User: An arginine on a strand of bacterial large ribosomal subunit protein bL17 faces both chains of this antibody Fv.

Target: MRHNNSGRRLGRTTSHRIAMFRNMVTSLLNHERIVTTDAKAKEIRSVAEKMITLGKRGDLHAHRQAAAYIREKSVVTKLFSTIAPRYKDRAGGYTRIIKLGQRLGDAASLSVIELVEEAAPQQS

Starting design: VH: EVTLKESGPALVKPTQTLTLTCTFSGFDIAKGDLKAGWIRQPPGKALEWLANIRSSGRKNYNPSLKNRLTISKDTSKNQVVLTMTNMDPVDTATYYCAREEDVAFRVWGQGTMVTVSS VL: DIQMTQSPSSLSASVGDRVTITCLASEDIMYLLAWYQQKPGKAPKLLIYAAVILKSGVPSRFSGSGSGTDYTLTISSLQPEDFATYYCQQSFSSAPTFGGGTKVEIK

Predicted structure:
């Protein structure tokens, strides 16, 4: 929303942008896919993969780092107990971006960002 | 071109187990990125999603039917299989298999009508 | 479970009419909504995905809009082949759900 009629651009503060990305990463980890613009999908991908890497480490320090970013405690638990174990044998690339096309009327390019489906970690 | 075809019995007696098979053509479910599922539609009623299976083997079930459903894949036959236990006349419906691509069910089978009656 | 409430359940319209169908989700589904058209005896056909993106080959008189919990399918000028039942479907959760359907009939 444009809101500053005194000539200031909407693009509030760096803290608003950070809060938005924290919410998006939390939602991606919780629901395992979201739809957003191509630009936003690319920006949150690196953060989401860093979170999964922390989940793979699994130690207390990694847990505290993830909890400092992720908005919901239940999502932190999911990251460490459910998501990260899927990727024990994968050295990155835990997400993918699928281009969907442009919205009618505003030409914004939309993408799905989702967690990659992988075989269950080796237990057999 | 990817196509899907449902097969199974047209008539099932109450309490019996239904097994439905979805055969893929034009797509190798062993090698491709698969997300396939089953949707049913009672005559004159809305669509109801039942289950899906992914290439990883990960499965999801309709929570209200979870104890009655099993979904699996048979990659040697290029098939996705749904089993539904304890059939009842209210389960009378057309059963569709469908493949999800880009967040929607883009490819549907023609459907198979299953009637549950004595 | 995410509940999808679709309205109206049926409507009567004439060729050339503008038709609007709404779909309300019980929670924010972040554009993960699809619209399907179904004719009697046939499987559903995808019209719109990601709430707003028209599937290739679908006539431009179909459009989708909305965000959050509120989504709309619009047919700008109804044609004879558009008399069908329409369904919305969320794919945000791991258990997709469909709306109850909207039957569009000839007036």
């Amino acid at each position: 929303m444009r809101h500053n009629n005194s000539g200031r651009r909407l693009g509030r503060t760096t803290s608003h942008r950070i809060a938005m990305f924290r919410n998006m990463v939390t939602s991606l980890l919780n629901h395992e896919r979201i739809v957003t613009t191509d630009a936003k999908a690319k920006e949150i991908r690196s953060v989401a993969e860093k979170m999964i890497t922390l989940g793979k480490r699994g130690d207390l320090h990694a847990h505290r780092q993830a909890a400092a970013y992720i908005r919901e405690k239940s999502v932190v638990t999911k990251l460490f107990s459910t998501i990260a174990p899927r990727y024990k044998d994968r050295a990155g690339g835990y997400t993918r971006i699928i281009k969907l096309g442009q919205r009618l009327g505003d030409a914004a390019s939309l993408s799905v960002i989702e967690l990659v489906e992988e075989a269950a970690p080796q237990q057999s | 071109e990817v196509t899907l075809k449902e097969s199974g019995p047209a008539l099932v007696k109450p309490t019996q187990t239904l097994t439905l098979t979805c055969t893929f053509s034009g797509f190798d479910i062993a090698k491709g990125d698969l997300k396939a599922g089953w949707i049913r539609q009672p005559p004159g009623k809305a669509l109801e999603w039942l289950a899906n299976i992914r290439s990883s083997g990960r499965k999801n079930y309709n929570p209200s039917l979870k104890n009655r459903l099993t979904i699996s894949k048979d990659t040697s036959k290029n098939q996705v299989v749904l089993t539904m236990t304890n059939m009842d006349p209210v389960d009378t419906a057309t059963y569709y298999c469908a493949r999800e691509e880009d967040v929607a069910f883009r490819v549907w089978g023609q459907g198979t009508m299953v009637t549950v009656s004595s | 479970d995410i509940q999808m409430t679709q309205s109206p359940s049926s409507l009567s319209a004439s060729v050339g009419d503008r038709v609007t169908i709404t779909c309300l989700a019980s929670e924010d589904i972040m554009y993960l909504l699809a619209w399907y058209q179904q004719k009697p005896g046939k499987a559903p056909k995808l019209l719109i995905y990601a709430a707003v993106i028209l599937k290739s080959g679908v006539p431009s008189r179909f459009s989708g809009s909305g965000s959050g919990t509120d989504y709309t399918l619009t047919i700008s000028s109804l044609q004879p082949e558009d008399f069908a039942t329409y369904y919305c479907q969320q794919s945000f959760s791991s258990a997709p759900t469909f709306g109850g359907g909207t039957k569009v009939e000839i007036k």

How should I read the variants?

Expert: Every structure and effect on binding here is computed, not measured. HC and LC mark the binder's heavy and light chains, each numbered sequentially. The parent is the best design so far.

User: HC Arg58 forms salt bridges with target Glu32 and Glu117, near Arg86. How does Arg58Lys stack up against the parent?

Expert: Behind it in predicted binding. No reliable pose emerges, so the contacts cannot say why.

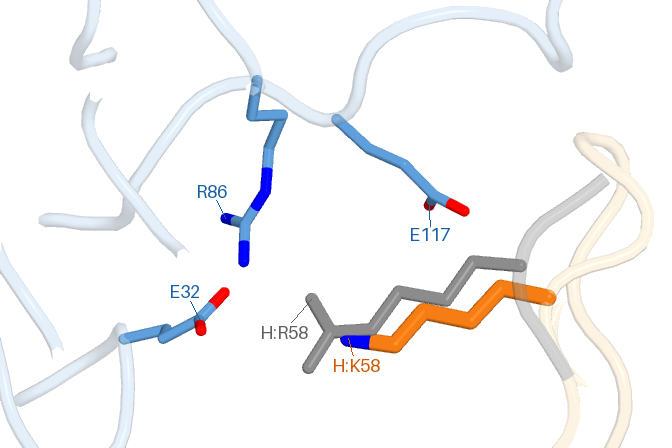
HC Arg58Lys, old side chain gray and new orange, with target Glu32, Arg86 and Glu117 in blue. Throughout, dashed lines are the polar contacts of just the one model drawn; the text follows the consensus of the predictions, so the two can differ.

User: LC Pro96, in CDR-L3, has no consistent target contact. Does Pro96Tyr lose or gain affinity?

Expert: It gains a great deal of predicted affinity and becomes the parent. The tyrosine hydrogen-bonds to target Arg33, probably helping by reaching a polar group that proline cannot engage.

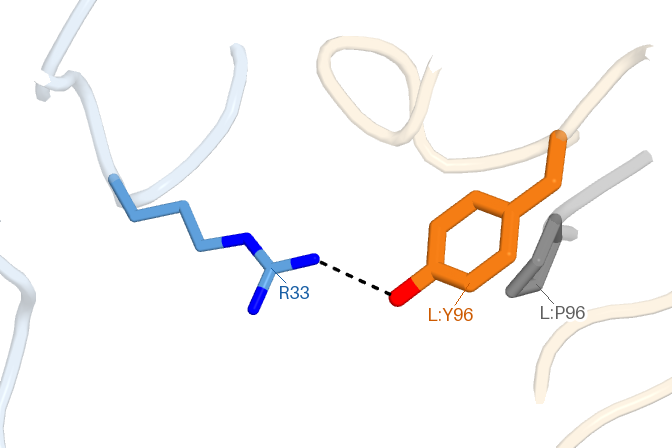
LC Pro96Tyr with target Arg33.

User: HC Val103, in CDR-H3, rests against target Arg33 and Val112. Up, down or flat: how does Val103Tyr affect binding?

Expert: Sharply down, by prediction. Its pose is uncertain, but the ring may be too large for the space.

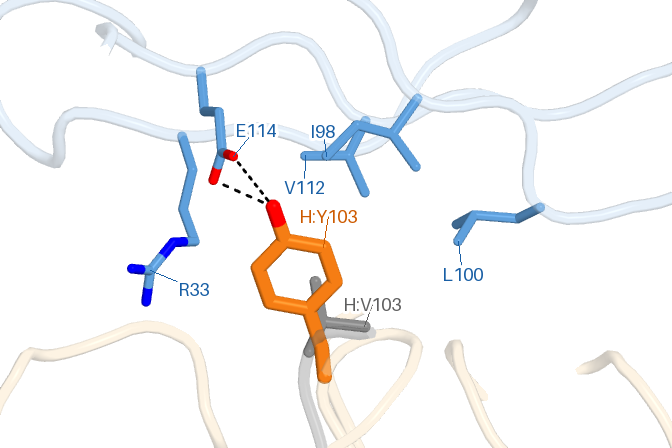
HC Val103Tyr with target Arg33, Leu100 and Val112.

User: HC Glu100 forms a salt bridge with target Arg33. Evaluate Glu100Met.

Expert: Computed affinity decreases greatly. Methionine only grazes that arginine, and LC Ile53 loses contact with target Gly101. Losing the charge pair is the likely cost.

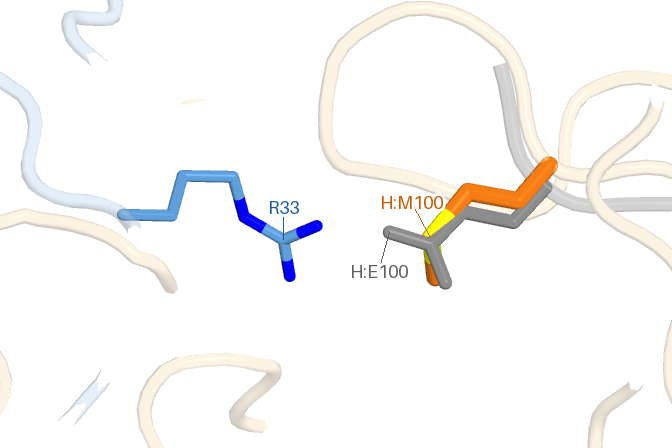
HC Glu100Met with target Arg33.

User: LC Tyr31, in CDR-L1, lies against target Val35. True or false: Tyr31Leu weakens binding.

Expert: False; predicted binding strengthens, and the mutation is kept. Leucine retains the contact, while LC Met30 gains a backbone-to-backbone hydrogen bond with target Val35. Removing the ring may let the loop settle against the strand.

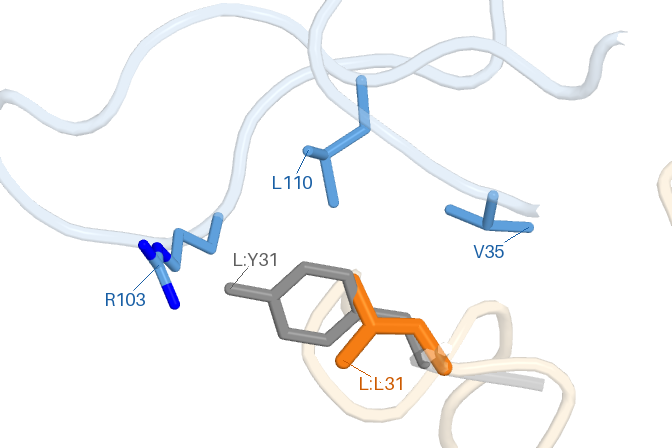
LC Tyr31Leu with target Val35, Arg103 and Leu110.

User: HC Val103 touches target Val112, LC Leu32 covers target Arg33 through Val35, and LC Ser91 and Tyr96 hydrogen-bond to that arginine. How does HC Val103Gln with LC Leu32Met/Ser91Arg/Tyr96Leu compare with the parent?

Expert: Far behind in the prediction, with no dependable pose. Removing hydroxyls and adding positive charge beside target Arg33 could hurt, but no mutation can be blamed individually.

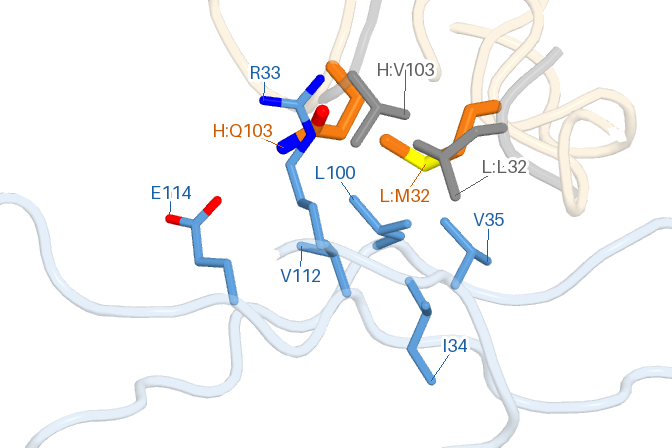
LC Leu32Met and HC Val103Gln with target Arg33, Val35 and Val112.

User: HC Gly57, in CDR-H2, makes no stable target contact. Does Gly57Asp gain or lose affinity?

Expert: Neither, as modelled, so the parent stays. LC Phe92 picks up target Ser27, but the aspartate finds no lasting partner, which may explain the indifference.

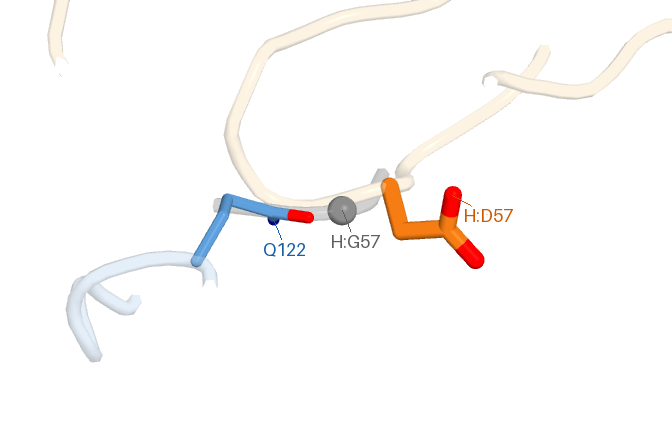
HC Gly57Asp with target Gln122.

User: LC Ile53, in CDR-L2, sits on target Leu100, Gly101 and Leu110. Is binding up, down or flat with Ile53Leu?

Expert: Flat, by prediction, and isoleucine stays. Leucine also reaches target Gln102 and Arg103, and LC Phe92 meets target Ser27, but LC Tyr49 loses its packing against target Leu100. These changes may cancel.

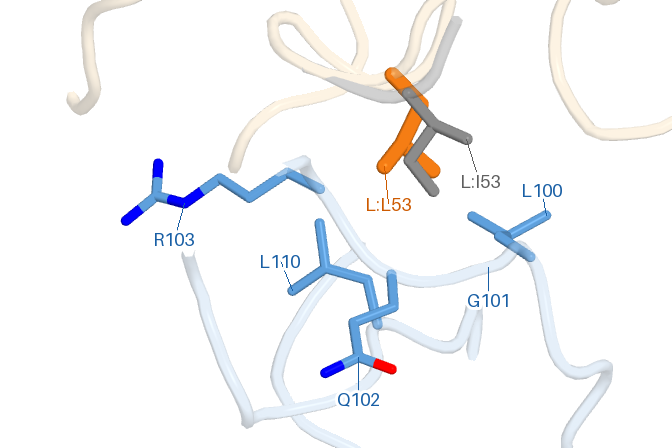
LC Ile53Leu with target Leu100, Arg103 and Leu110.

User: Evaluate LC Ile53Ser, at that same patch.

Expert: Predicted affinity falls steeply. Serine holds no contact and the binder shifts, gaining some CDR-L1 packing but losing the salt bridge from HC Arg58 to target Glu32. A hydrophobic side chain here seems to anchor the pose.

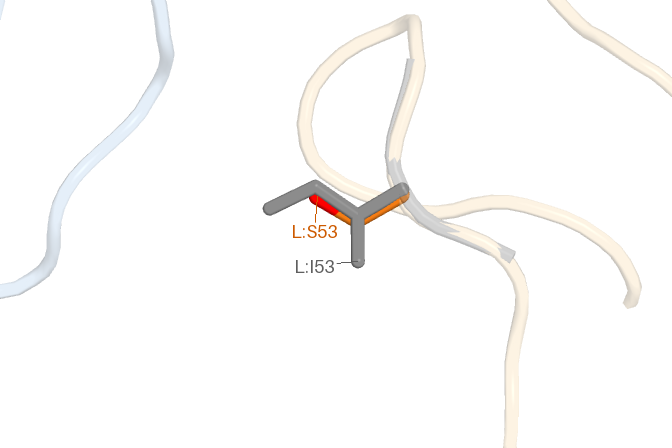
LC Ile53Ser, with the old binder laid onto the new pose.

User: HC Asp102 touches target Leu100, LC Ala50 and Ile53 respectively skim and cover that patch, and LC Ser91 bonds to target Arg33. True or false: HC Asp102Glu with LC Ala50Leu/Ile53Tyr/Ser91Ala weakens binding.

Expert: True, it is predicted to be much weaker. The pose is unresolved; crowding the patch or losing the serine hydroxyl might contribute, but the effects cannot be separated.

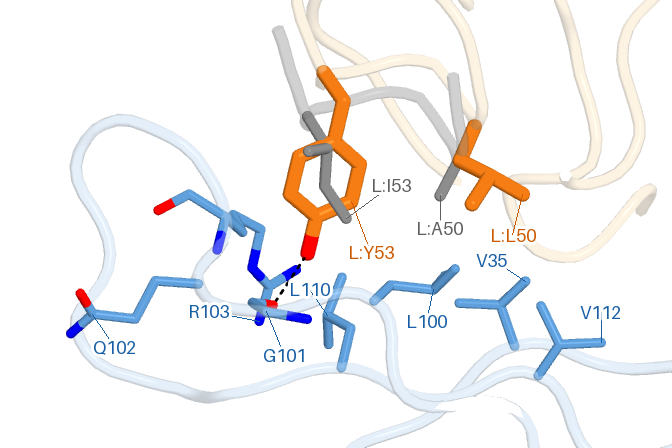
LC Ala50Leu/Ile53Tyr with target Val35, Leu100 and Leu110.

User: HC Asp102 and LC Ile53 share target Leu100, while LC Val52 and Phe92 meet target Arg103 and His31 respectively. Where does HC Asp102Leu with LC Val52Glu/Ile53Asp/Phe92Met stand against the parent?

Expert: Far behind in computed binding, without a trustworthy structure. Charge on the hydrophobic patch is a plausible cause, though the other mutations could matter too.

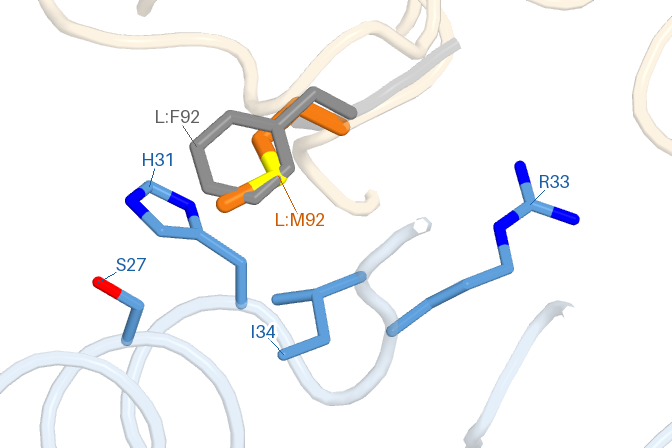
LC Phe92Met with target Ser27, His31 and Arg33.

User: HC Ser56 hydrogen-bonds to target Glu117, and HC Arg58 pairs with it and target Glu32. LC Met30 touches target Ile34 and Val35, and LC Ile53 the leucine patch. Does HC Ser56Lys/Arg58Asn with LC Met30Phe/Ile53Leu lose or gain affinity?

Expert: It gains predicted affinity and becomes the parent. HC Lys56 forms a salt bridge with target Glu118, while HC Asn58 hydrogen-bonds to target Glu117 and the Glu118 backbone. LC Phe30 extends to target Met24 and Ser27 on a helix, and LC Leu53 to target Gln102 and Arg103. Both charge pairing and broader packing may help, but this variant isolates neither.

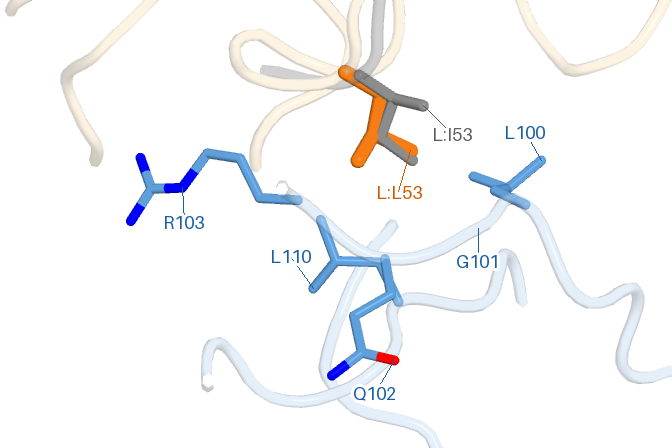
LC Ile53Leu with target Leu100, Gln102 and Arg103.

User: LC Leu31 now contacts target Val35 and Leu110. Up, down or flat for Leu31Pro?

Expert: Flat in the model, so leucine remains. Proline only brushes target Val35, but LC Ala50 now packs there and HC Val103 reaches target Leu100, perhaps compensating.

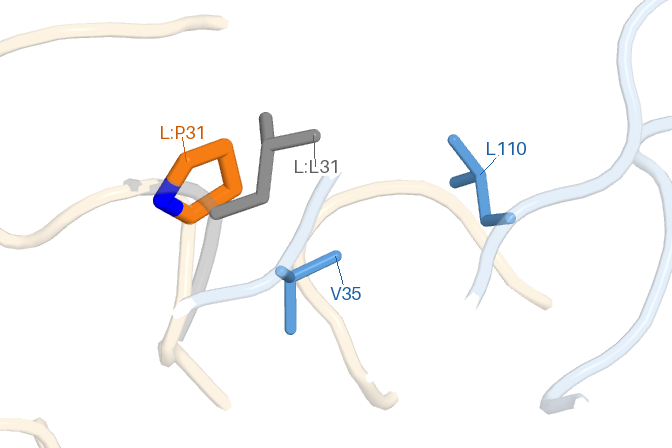
LC Leu31Pro with target Val35 and Leu110.

User: LC Val52 leans on target Arg103. What is the effect of Val52Tyr?

Expert: Nothing discernible in predicted affinity, and it is not kept. The ring keeps that contact and adds target Leu110, apparently to little benefit.

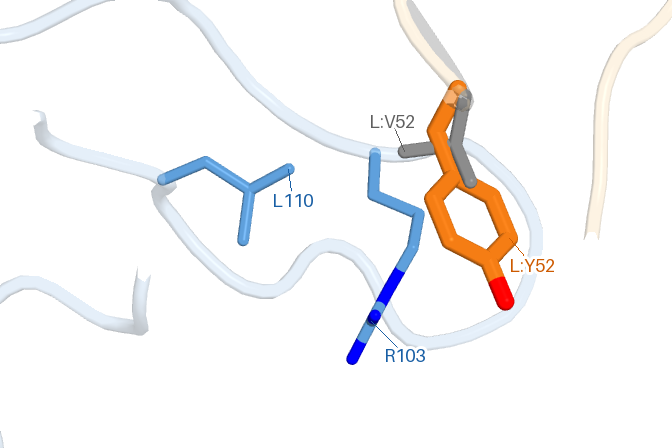
LC Val52Tyr with target Arg103 and Leu110.

User: LC Phe30 contacts target Met24, Ser27 and Ile34, and bonds to the Val35 backbone. True or false: Phe30Leu weakens binding.

Expert: True, modelled binding weakens. Leucine keeps only target Ile34, and LC Leu31 loses target Leu110. The ring probably spans helix and strand in a way leucine cannot.

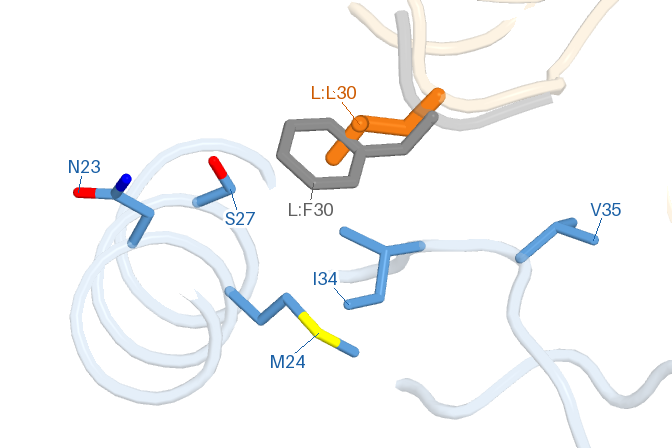
LC Phe30Leu with target Met24, Ser27, Ile34 and Val35.

User: Back at LC Val52, beside target Arg103, how does Val52Gln compare with the parent?

Expert: Roughly level in predicted binding, so valine stays. Glutamine lies against the same arginine, suggesting a tolerant position.

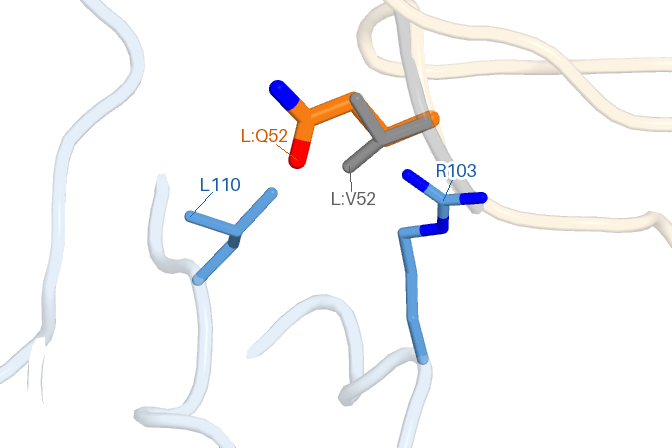
LC Val52Gln with target Arg103 and Leu110.

User: HC Asn58 hydrogen-bonds to target Glu117 and the Glu118 backbone. Does Asn58Arg gain or lose affinity?

Expert: Neither, by prediction, and asparagine stays. Arginine recovers the salt bridge with target Glu32, and both it and HC Gly57 bond through their backbones to target Glu117. One polar network seems to substitute for the other.

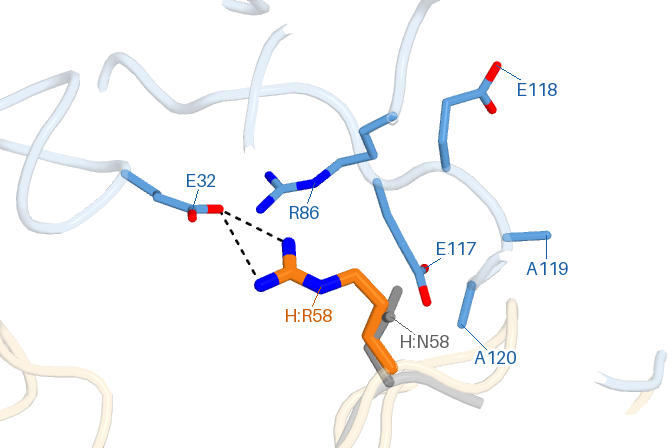
HC Asn58Arg with target Glu32, Arg86, Glu117 and Glu118.

User: Which design ranks best overall?

Expert: The one carrying HC Ser56Lys/Arg58Asn and LC Met30Phe/Tyr31Leu/Ile53Leu/Pro96Tyr. It is predicted to bind far better than the start, with a confidently modelled interface.

Its sequence: VH: EVTLKESGPALVKPTQTLTLTCTFSGFDIAKGDLKAGWIRQPPGKALEWLANIRSKGNKNYNPSLKNRLTISKDTSKNQVVLTMTNMDPVDTATYYCAREEDVAFRVWGQGTMVTVSS VL: DIQMTQSPSSLSASVGDRVTITCLASEDIFLLLAWYQQKPGKAPKLLIYAAVLLKSGVPSRFSGSGSGTDYTLTISSLQPEDFATYYCQQSFSSAYTFGGGTKVEIK

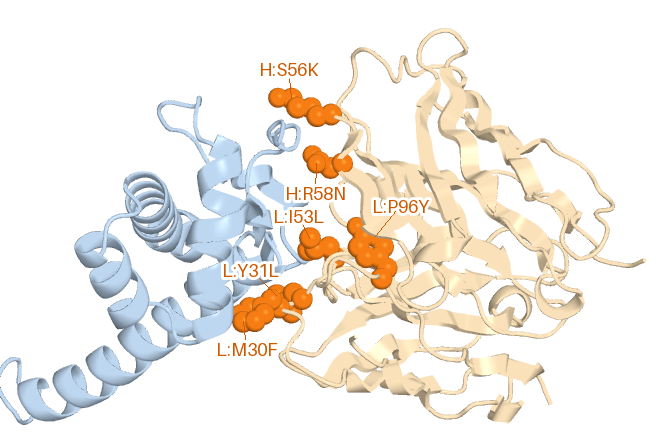
The final complex, target pale blue and binder pale orange, with side chains that differ from the start as orange spheres.

User: What does this target want from a binder?

Expert: The predictions favor surrounding target Arg33 with an acid at HC 100 and hydrogen bonds from LC Tyr96 and Ser91, though the serine is never varied alone.

They also favor fitted hydrophobic packing: isoleucine or leucine at LC 53 over target Leu100 and Leu110, phenylalanine at LC 30 between helix and strand, and compact valine at HC 103. LC 31 does well with leucine or proline, while LC 52 accepts varied side chains.

Target Glu117 and Glu118 appear to suit a polar, partly basic CDR-H2, with asparagine or arginine at HC 58. HC Lys56 fits that picture, although its own contribution is untested.

The changes to avoid, by these predictions, are removing the acid at HC 100, a bulky ring at HC 103, a small polar residue at LC 53, leucine at LC 30 and lysine at HC 58.